# Nanobody variants against Spore-associated protein A

The target was Spore-associated protein A.

Target sequence: MSRLRTAVRAAASVSVLTAAVLTAPQAVAAEQPAPVAAAANVCGTGYTLRKAIPLPLGTDPGERLATLFAYENGGKGCVILDNNVGRSRYMFVQVCKVGGTSCDKNSGNFSEYAGPVYVSGFACAPVTAKMGTSSSSLYIDYKSDYVFPCG

Starting nanobody sequence: QVQLVESGGALVQPGGSLRLSCAASGFTISNYVTRWYRQAPGKEREWVAGINARGSYTDYEDSVEGRFTISRDDARNTVYLQMNSLKPEDTAVYYCTKHGFNESLQFPVIYWGQGTQVTVSS

Modelled complex:
Amino acid sequence: MSRLRTAVRAAASVSVLTAAVLTAPQAVAAEQPAPVAAAANVCGTGYTLRKAIPLPLGTDPGERLATLFAYENGGKGCVILDNNVGRSRYMFVQVCKVGGTSCDKNSGNFSEYAGPVYVSGFACAPVTAKMGTSSSSLYIDYKSDYVFPCG
Amino acid sequence: QVQLVESGGALVQPGGSLRLSCAASGFTISNYVTRWYRQAPGKEREWVAGINARGSYTDYEDSVEGRFTISRDDARNTVYLQMNSLKPEDTAVYYCTKHGFNESLQFPVIYWGQGTQVTVSS
Repeated sequence: MSRLRTAVRAAASVSVLTAAVLTAPQAVAAEQPAPVAAAANVCGTGYTLRKAIPLPLGTDPGERLATLFAYENGGKGCVILDNNVGRSRYMFVQVCKVGGTSCDKNSGNFSEYAGPVYVSGFACAPVTAKMGTSSSSLYIDYKSDYVFPCG
Repeated sequence: QVQLVESGGALVQPGGSLRLSCAASGFTISNYVTRWYRQAPGKEREWVAGINARGSYTDYEDSVEGRFTISRDDARNTVYLQMNSLKPEDTAVYYCTKHGFNESLQFPVIYWGQGTQVTVSS
């Protein structure tokens, strides 16, 4: 089951809507203005970008399959894993407090992104990101304690 | 300032061919993932094809693979969708998109063109 948020909930401004009579032709999709603006930051108000990591590591950024985005709000962290393939793929993203004692995770087959996932204290927090054709066939299996500041 | 302008949509008979163009301005197309989506009346938008920033990887939705080809001309900053062996179920508005980081939002966003209508009718 897809966890696709309608992140492309770009609704073009649709005109139309006449008074008492349906006399005006409705705008068709091809004739309408560009779709509504891109989705807002899904981490929420107050979160600012800390890091963007192309994955897999060691790959030309232009060849990347996913991008790990990490955001900070005070001492709190938020992570998403962006799908740079476009087609639905197995994706997993997780962040835990240092020591692995409190984790937030999100996984499934996603066409746009996995997450957001949150941590209440980001110092040295381990972050895990996975992507593949299935949970048992991964081409991204990334983990780091240093996505957020450690120190 | 980012703009994507699709063209080439037309009415065509089943089995026919069309080539859609997506002229990009305000960004360099070879620095981003670009994709084609389509939306048939009363349906959700669906992904059709994509090409990575390097231009080295293309992928297709299963029902169009072997019939559609995404390509691009970096010198003209334009992405193409060659559509062959068209079927009535290919009838839709086709959108070109750019997947890229928006500096104001500090978040990756998908920019959409206005779309071009393709109608396959017997």

All structures and outcomes here were computed predictions, and none was measured.

## 1. D59W

Asp59, in the binder's CDR2, lay against target Arg87 and formed salt bridges with it and Arg89. The prediction was that D59W may render the binder far less potent than the starting design, which remained the reference.

The variant could not be placed reliably on the target. Tryptophan probably failed because it removed the charge that complemented those arginines while adding considerable bulk.

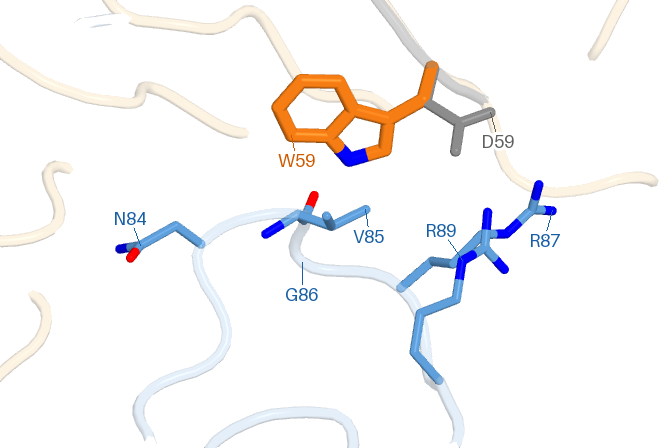
D59W laid onto the earlier design's pose near target Arg87 and Arg89, with the old side chain gray, the new one orange and target residues blue. The close-ups each come from a single predicted structure, whose polar contacts are dashed; the text follows the consensus of the predictions, so the two can differ.

## 2. L105R+P108L

In the binder's CDR3, Leu105 only grazed target Ala39 and Asn41, while Pro108 rested against target Phe69 and Asp82. With L105R+P108L, predicted binding appeared greatly diminished, and the reference stood.

No dependable binding mode emerged. Proline restricts the backbone, so losing it may have loosened the loop, although the new arginine could also have been responsible.

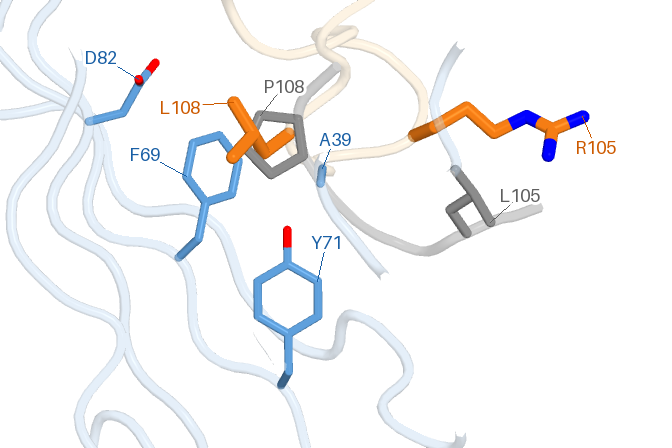
L105R+P108L with target Ala39, Phe69, Tyr71 and Asp82.

## 3. F101M+F107K

Binder Phe101 contacted target Leu49 and Phe69, and its CDR3 neighbor Phe107 lay against target Ala40, Asn41, Val42 and Tyr71. Once F101M+F107K was introduced, binding was expected to fall sharply relative to the reference, and the pair was dropped.

The modelled complex was too uncertain to show new contacts. Placing a charged lysine on this largely nonpolar surface was a plausible cost, as was losing the ring at binder position 101.

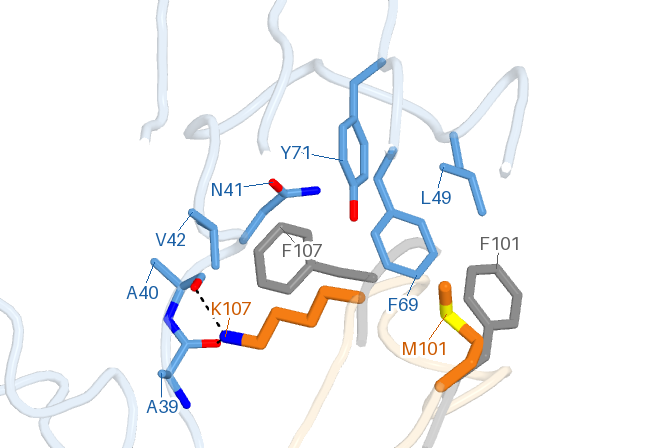
F101M+F107K with target Asn41, Val42, Leu49, Phe69 and Tyr71.

## 4. R54N+F107I

Arg54, in the binder's CDR2, formed a salt bridge with target Asp60 and leaned on Gly62 and Glu63. It was replaced together with binder Phe107, which touched the target patch around Val42 and Tyr71. R54N+F107I was predicted to be a large setback, leaving the reference unchanged.

The variant had no trustworthy placement. Neutral asparagine could not have kept the salt bridge, and branched isoleucine may have fitted poorly, but their effects could not be separated.

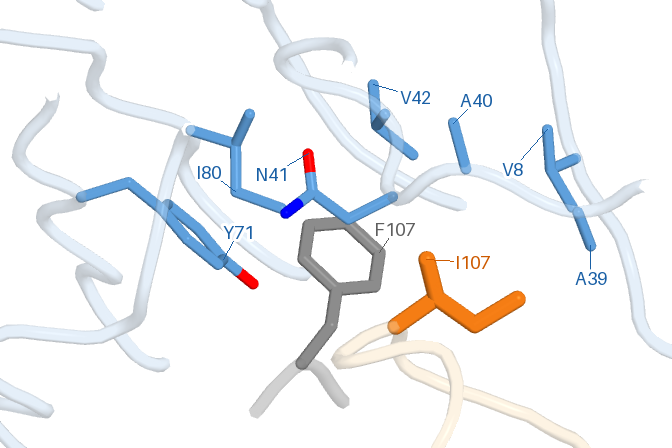
F107I with target Ala40, Asn41, Val42, Tyr71 and Ile80.

## 5. N102D

Asn102, in the binder's CDR3, had no lasting contact with the target. By prediction, N102D probably left the nanobody binding more tightly, and this variant became the reference.

The binder shifted on the target, yet Asp102 found no stable partner either. Its contacts did not explain the gain, though an effect on loop shape or overall charge was possible.

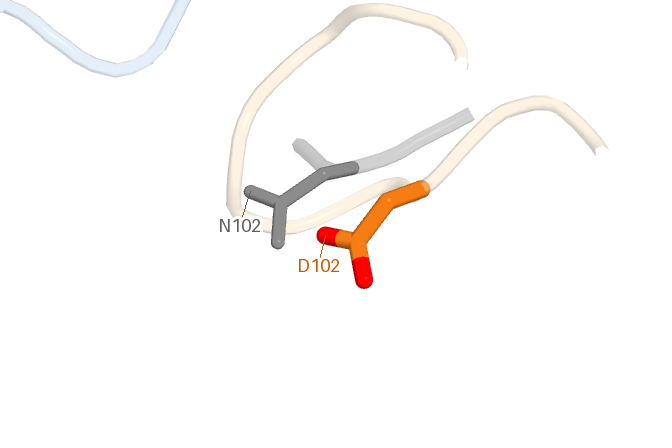
N102D, with the old binder laid onto the new pose and no target residue close enough to draw.

## 6. Y111E

Binder Tyr111 was another CDR3 residue without a consistent target contact. In the model, the sequence containing Y111E bound about as tightly as the reference, and the replacement was not carried forward.

Glu111 likewise stayed out of the interface. As the pose adjusted, binder Tyr57 met target Val85 and binder Phe107 met target Tyr113, while binder His99 lost its packing against target Asp82. These changes may have been minor or may have offset one another.

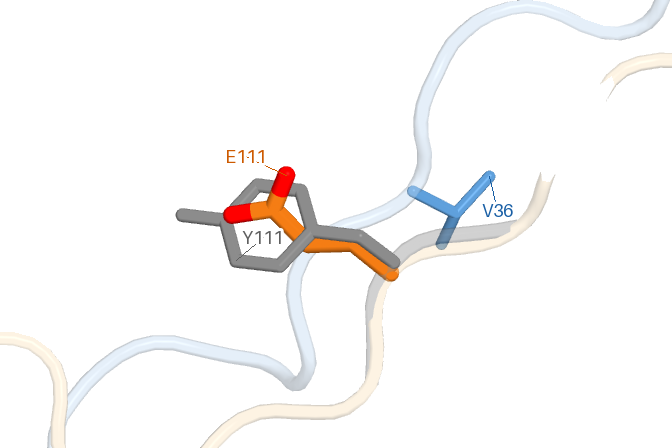
Y111E near target Val36, with the old binder laid onto the new pose.

## 7. R35N+R54E

In the reference, CDR1 Arg35 hydrogen-bonded to the target backbone at Asn83, Val85 and Ser111 and rested on Gly86. Binder Arg54 paired with target Asp60 and contacted Gly62 and Glu63. Modelling suggested that R35N+R54E may make the binder much less potent, so neither replacement was kept.

In a shifted pose, binder Asn35 merely brushed target Val85 and Gly86, and binder Glu54 sat near the like charges of target Asp60 and Glu63. Hydrogen bonds from binder Trp47 to target Gly86 and from binder Tyr57 to target Arg89 also disappeared. Shorter reach and charge repulsion may both have contributed.

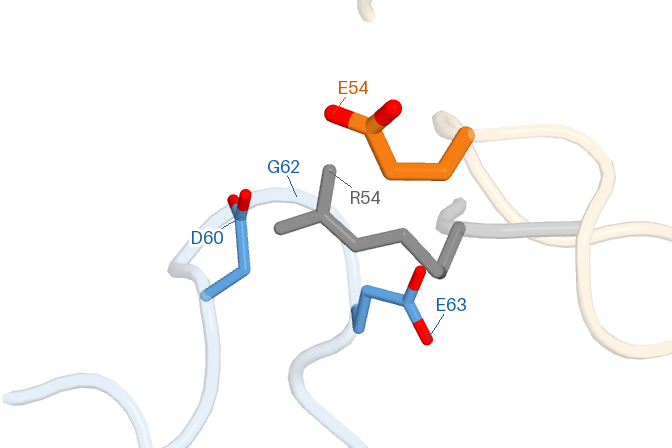
R54E with target Asp60, Gly62 and Glu63.

## 8. R54S

This variant changed only binder Arg54, the salt-bridge partner of target Asp60, whose backbone also hydrogen-bonded to that of target Gly62. In the presence of R54S, computed binding appeared much weaker, and the reference was retained.

Binder Ser54 hydrogen-bonded to target Glu63, and a shift brought binder Tyr57 against target Val85, but the link to Asp60 was gone. Since serine introduced no repulsion, this acidic target loop seemed to need a long, positive side chain.

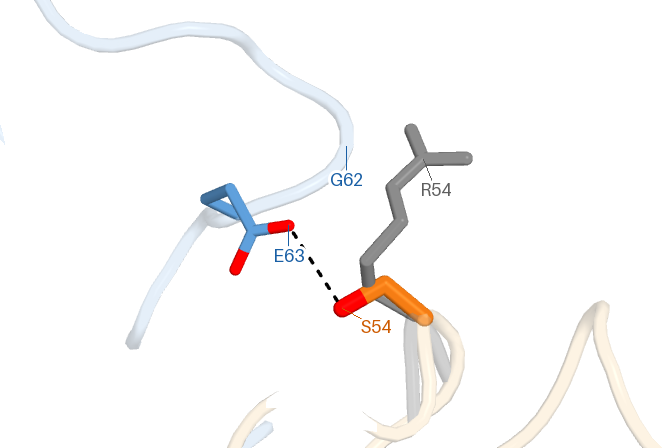
R54S near target Gly62 and Glu63, with the old binder laid onto the new pose.

## 9. R54I+S56N

Both of these CDR2 residues faced the same target loop, with binder Arg54 bridging to Asp60 and binder Ser56 hydrogen-bonding to Glu63. With R54I+S56N, binding was expected to drop far below that of the reference, which stayed in place.

No clear docking geometry was obtained. Losing arginine could have sufficed, judging from R54S, so little could be concluded about asparagine at position 56.

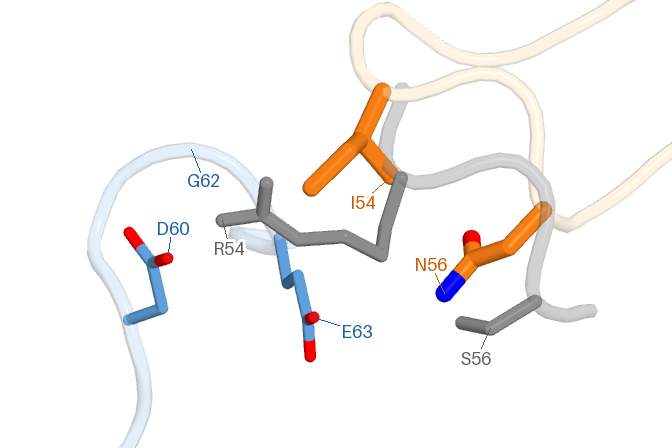
R54I+S56N with target Asp60, Gly62 and Glu63.

## 10. G50L+H99N

Gly50, in the binder's CDR2, lightly touched target Gly86. His99, in CDR3, hydrogen-bonded to target Asp82 and lay against it and Glu112. G50L+H99N was likely a major setback for predicted binding and was discarded.

The binder's position became uncertain. Leucine may have crowded a spot where glycine allowed close approach, and asparagine may have been a poor substitute for histidine beside the target's acidic side chains.

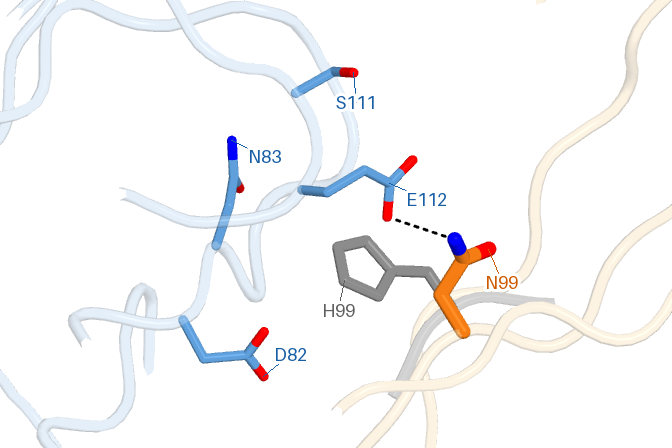
H99N with target Asp82, Asn83, Ser111 and Glu112.

## 11. T34M+Y57L

Thr34, in the binder's CDR1, made no persistent target contact, whereas CDR2 Tyr57 hydrogen-bonded to target Arg89. According to the prediction, T34M+Y57L probably tightened binding, and both replacements joined N102D in the new reference.

Binder Met34 stayed clear of the target, while Leu57 settled against target Val85, a natural nonpolar pairing. The pose moved, bringing binder Phe107 onto target Tyr113, and binder His99 traded packing against target Asp82 for a hydrogen bond to the Asn83 backbone. Leucine offered the more visible explanation, but methionine could have helped indirectly.

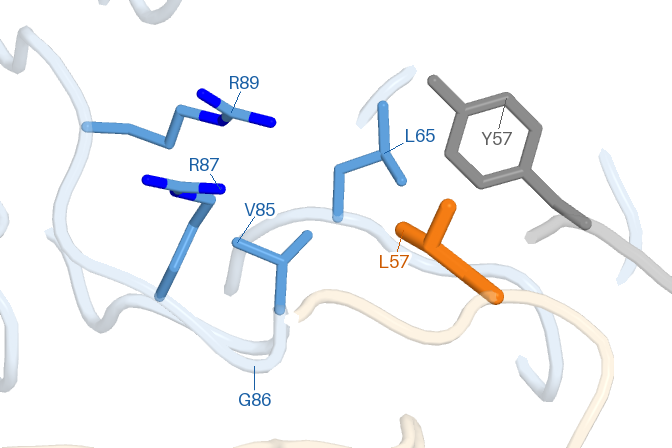
Y57L with target Leu65, Val85, Arg87 and Arg89.

## 12. R35H+R54G

Binder Arg35 now hydrogen-bonded to the target backbone at Val85, Gly86 and Ser111, and binder Arg54 formed salt bridges with target Asp60 and Glu63. The sequence containing R35H+R54G was modelled as binding far more loosely, so the reference held.

There was no credible pose to inspect. Histidine lacked arginine's reach and glycine offered no side chain, which probably weakened both attachment points.

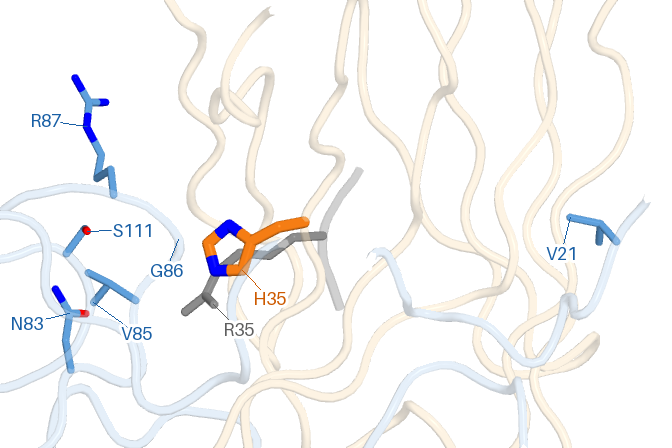
R35H with target Asn83, Val85, Gly86 and Ser111.

## 13. R35Y

Here binder Arg35, with its hydrogen bonds to the backbone of target Val85, Gly86 and Ser111, was replaced alone. The computation indicated that R35Y may leave the binder far less potent than the reference, and it was not adopted.

Tyr35 hydrogen-bonded to the backbone of target Asn84 and Gly86 and lay against Val85 and Gly86, but missed Ser111. The binder shifted, and although its Ala53 reached target Gly62, its Trp47 lost the hydrogen bond to Gly86, its Arg54 the salt bridge to Glu63, and its Leu57 the contact with Val85. A rigid ring apparently could not stand in for arginine's flexible array of hydrogen-bond donors.

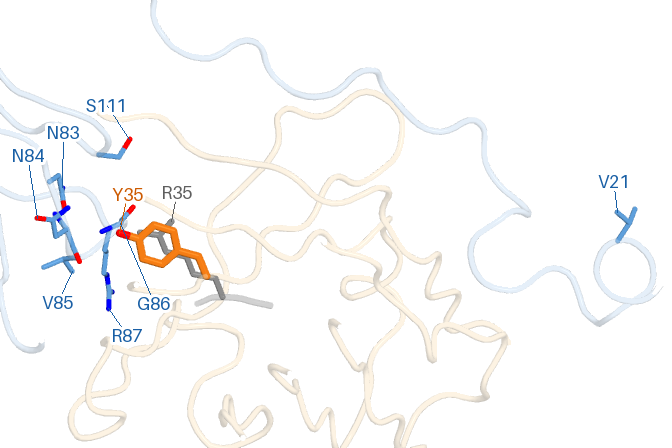
R35Y with target Asn84, Val85, Gly86 and Ser111.

## 14. L105W+F107W

In CDR3, binder Leu105 skimmed target Val36, Ala40 and Asn41, while binder Phe107 nestled among target Asn41, Val42, Tyr71, Ile80 and Tyr113. With L105W+F107W present, predicted binding appeared severely diminished, and the reference was unchanged.

The complex could not be modelled with confidence. Tryptophan may have been too large for the space around position 107, though added bulk at 105 could also have disturbed the loop.

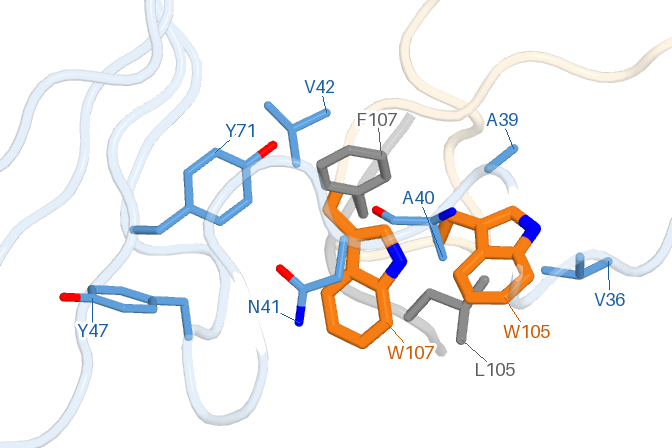
L105W+F107W with target Val36, Ala40, Asn41, Val42 and Tyr71.

## 15. F107M+I110T

Binder Phe107 occupied the same site between target Val42, Tyr71 and Tyr113, and Ile110, further along CDR3, rested against target Glu112. Once F107M+I110T was introduced, binding was expected to increase over the reference, and both replacements were kept.

Binder Met107 retained contact with target Asn41, Val42 and Tyr113 but not Tyr71 or Ile80, and binder Thr110 hydrogen-bonded to target Glu112. The pose shifted, and binder His99 lost its bond to the target Asn83 backbone. A hydroxyl plausibly suited the glutamate better than a hydrocarbon had, and flexible methionine may have adapted to the patch, but neither was tested alone.

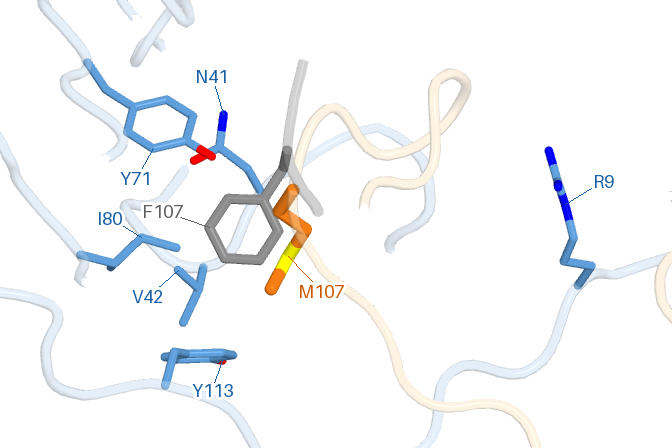
F107M with target Asn41, Val42, Tyr71, Ile80 and Tyr113.

## What the predictions favored

The best design carried T34M+Y57L+N102D+F107M+I110T and was predicted to bind far better than the start.

Final sequence: QVQLVESGGALVQPGGSLRLSCAASGFTISNYVMRWYRQAPGKEREWVAGINARGSLTDYEDSVEGRFTISRDDARNTVYLQMNSLKPEDTAVYYCTKHGFDESLQMPVTYWGQGTQVTVSS

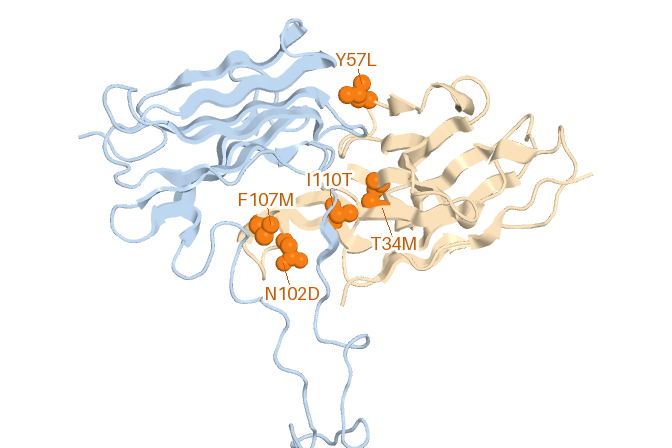
The final complex, with the target pale blue, the binder pale orange and side chains that differ from the start as orange spheres.

The clearest preferences were for binder Arg35 against the target backbone around Val85 and Gly86, binder Arg54 against target Asp60 and Glu63, and binder Asp59 against target Arg87 and Arg89. A single replacement at each caused a large predicted loss. Binder Trp47, Ser56 and His99 added hydrogen bonds, though their individual importance was not isolated.

Along the target surface formed by Val42, Leu49, Phe69 and Tyr113, the predictions favored nonpolar CDR3 residues: Phe101, Pro108 and methionine or phenylalanine at 107. Paired replacements also supported binder Leu57 beside target Val85 and binder Thr110 beside target Glu112. Away from direct contact, binder Asp102 helped for unclear reasons.

The changes to avoid, by these predictions, were removing either key arginine or the aspartate at binder position 59. Less certainly, they also argued against putting a negative charge opposite the target's acidic loop, or lysine or tryptophan at binder position 107.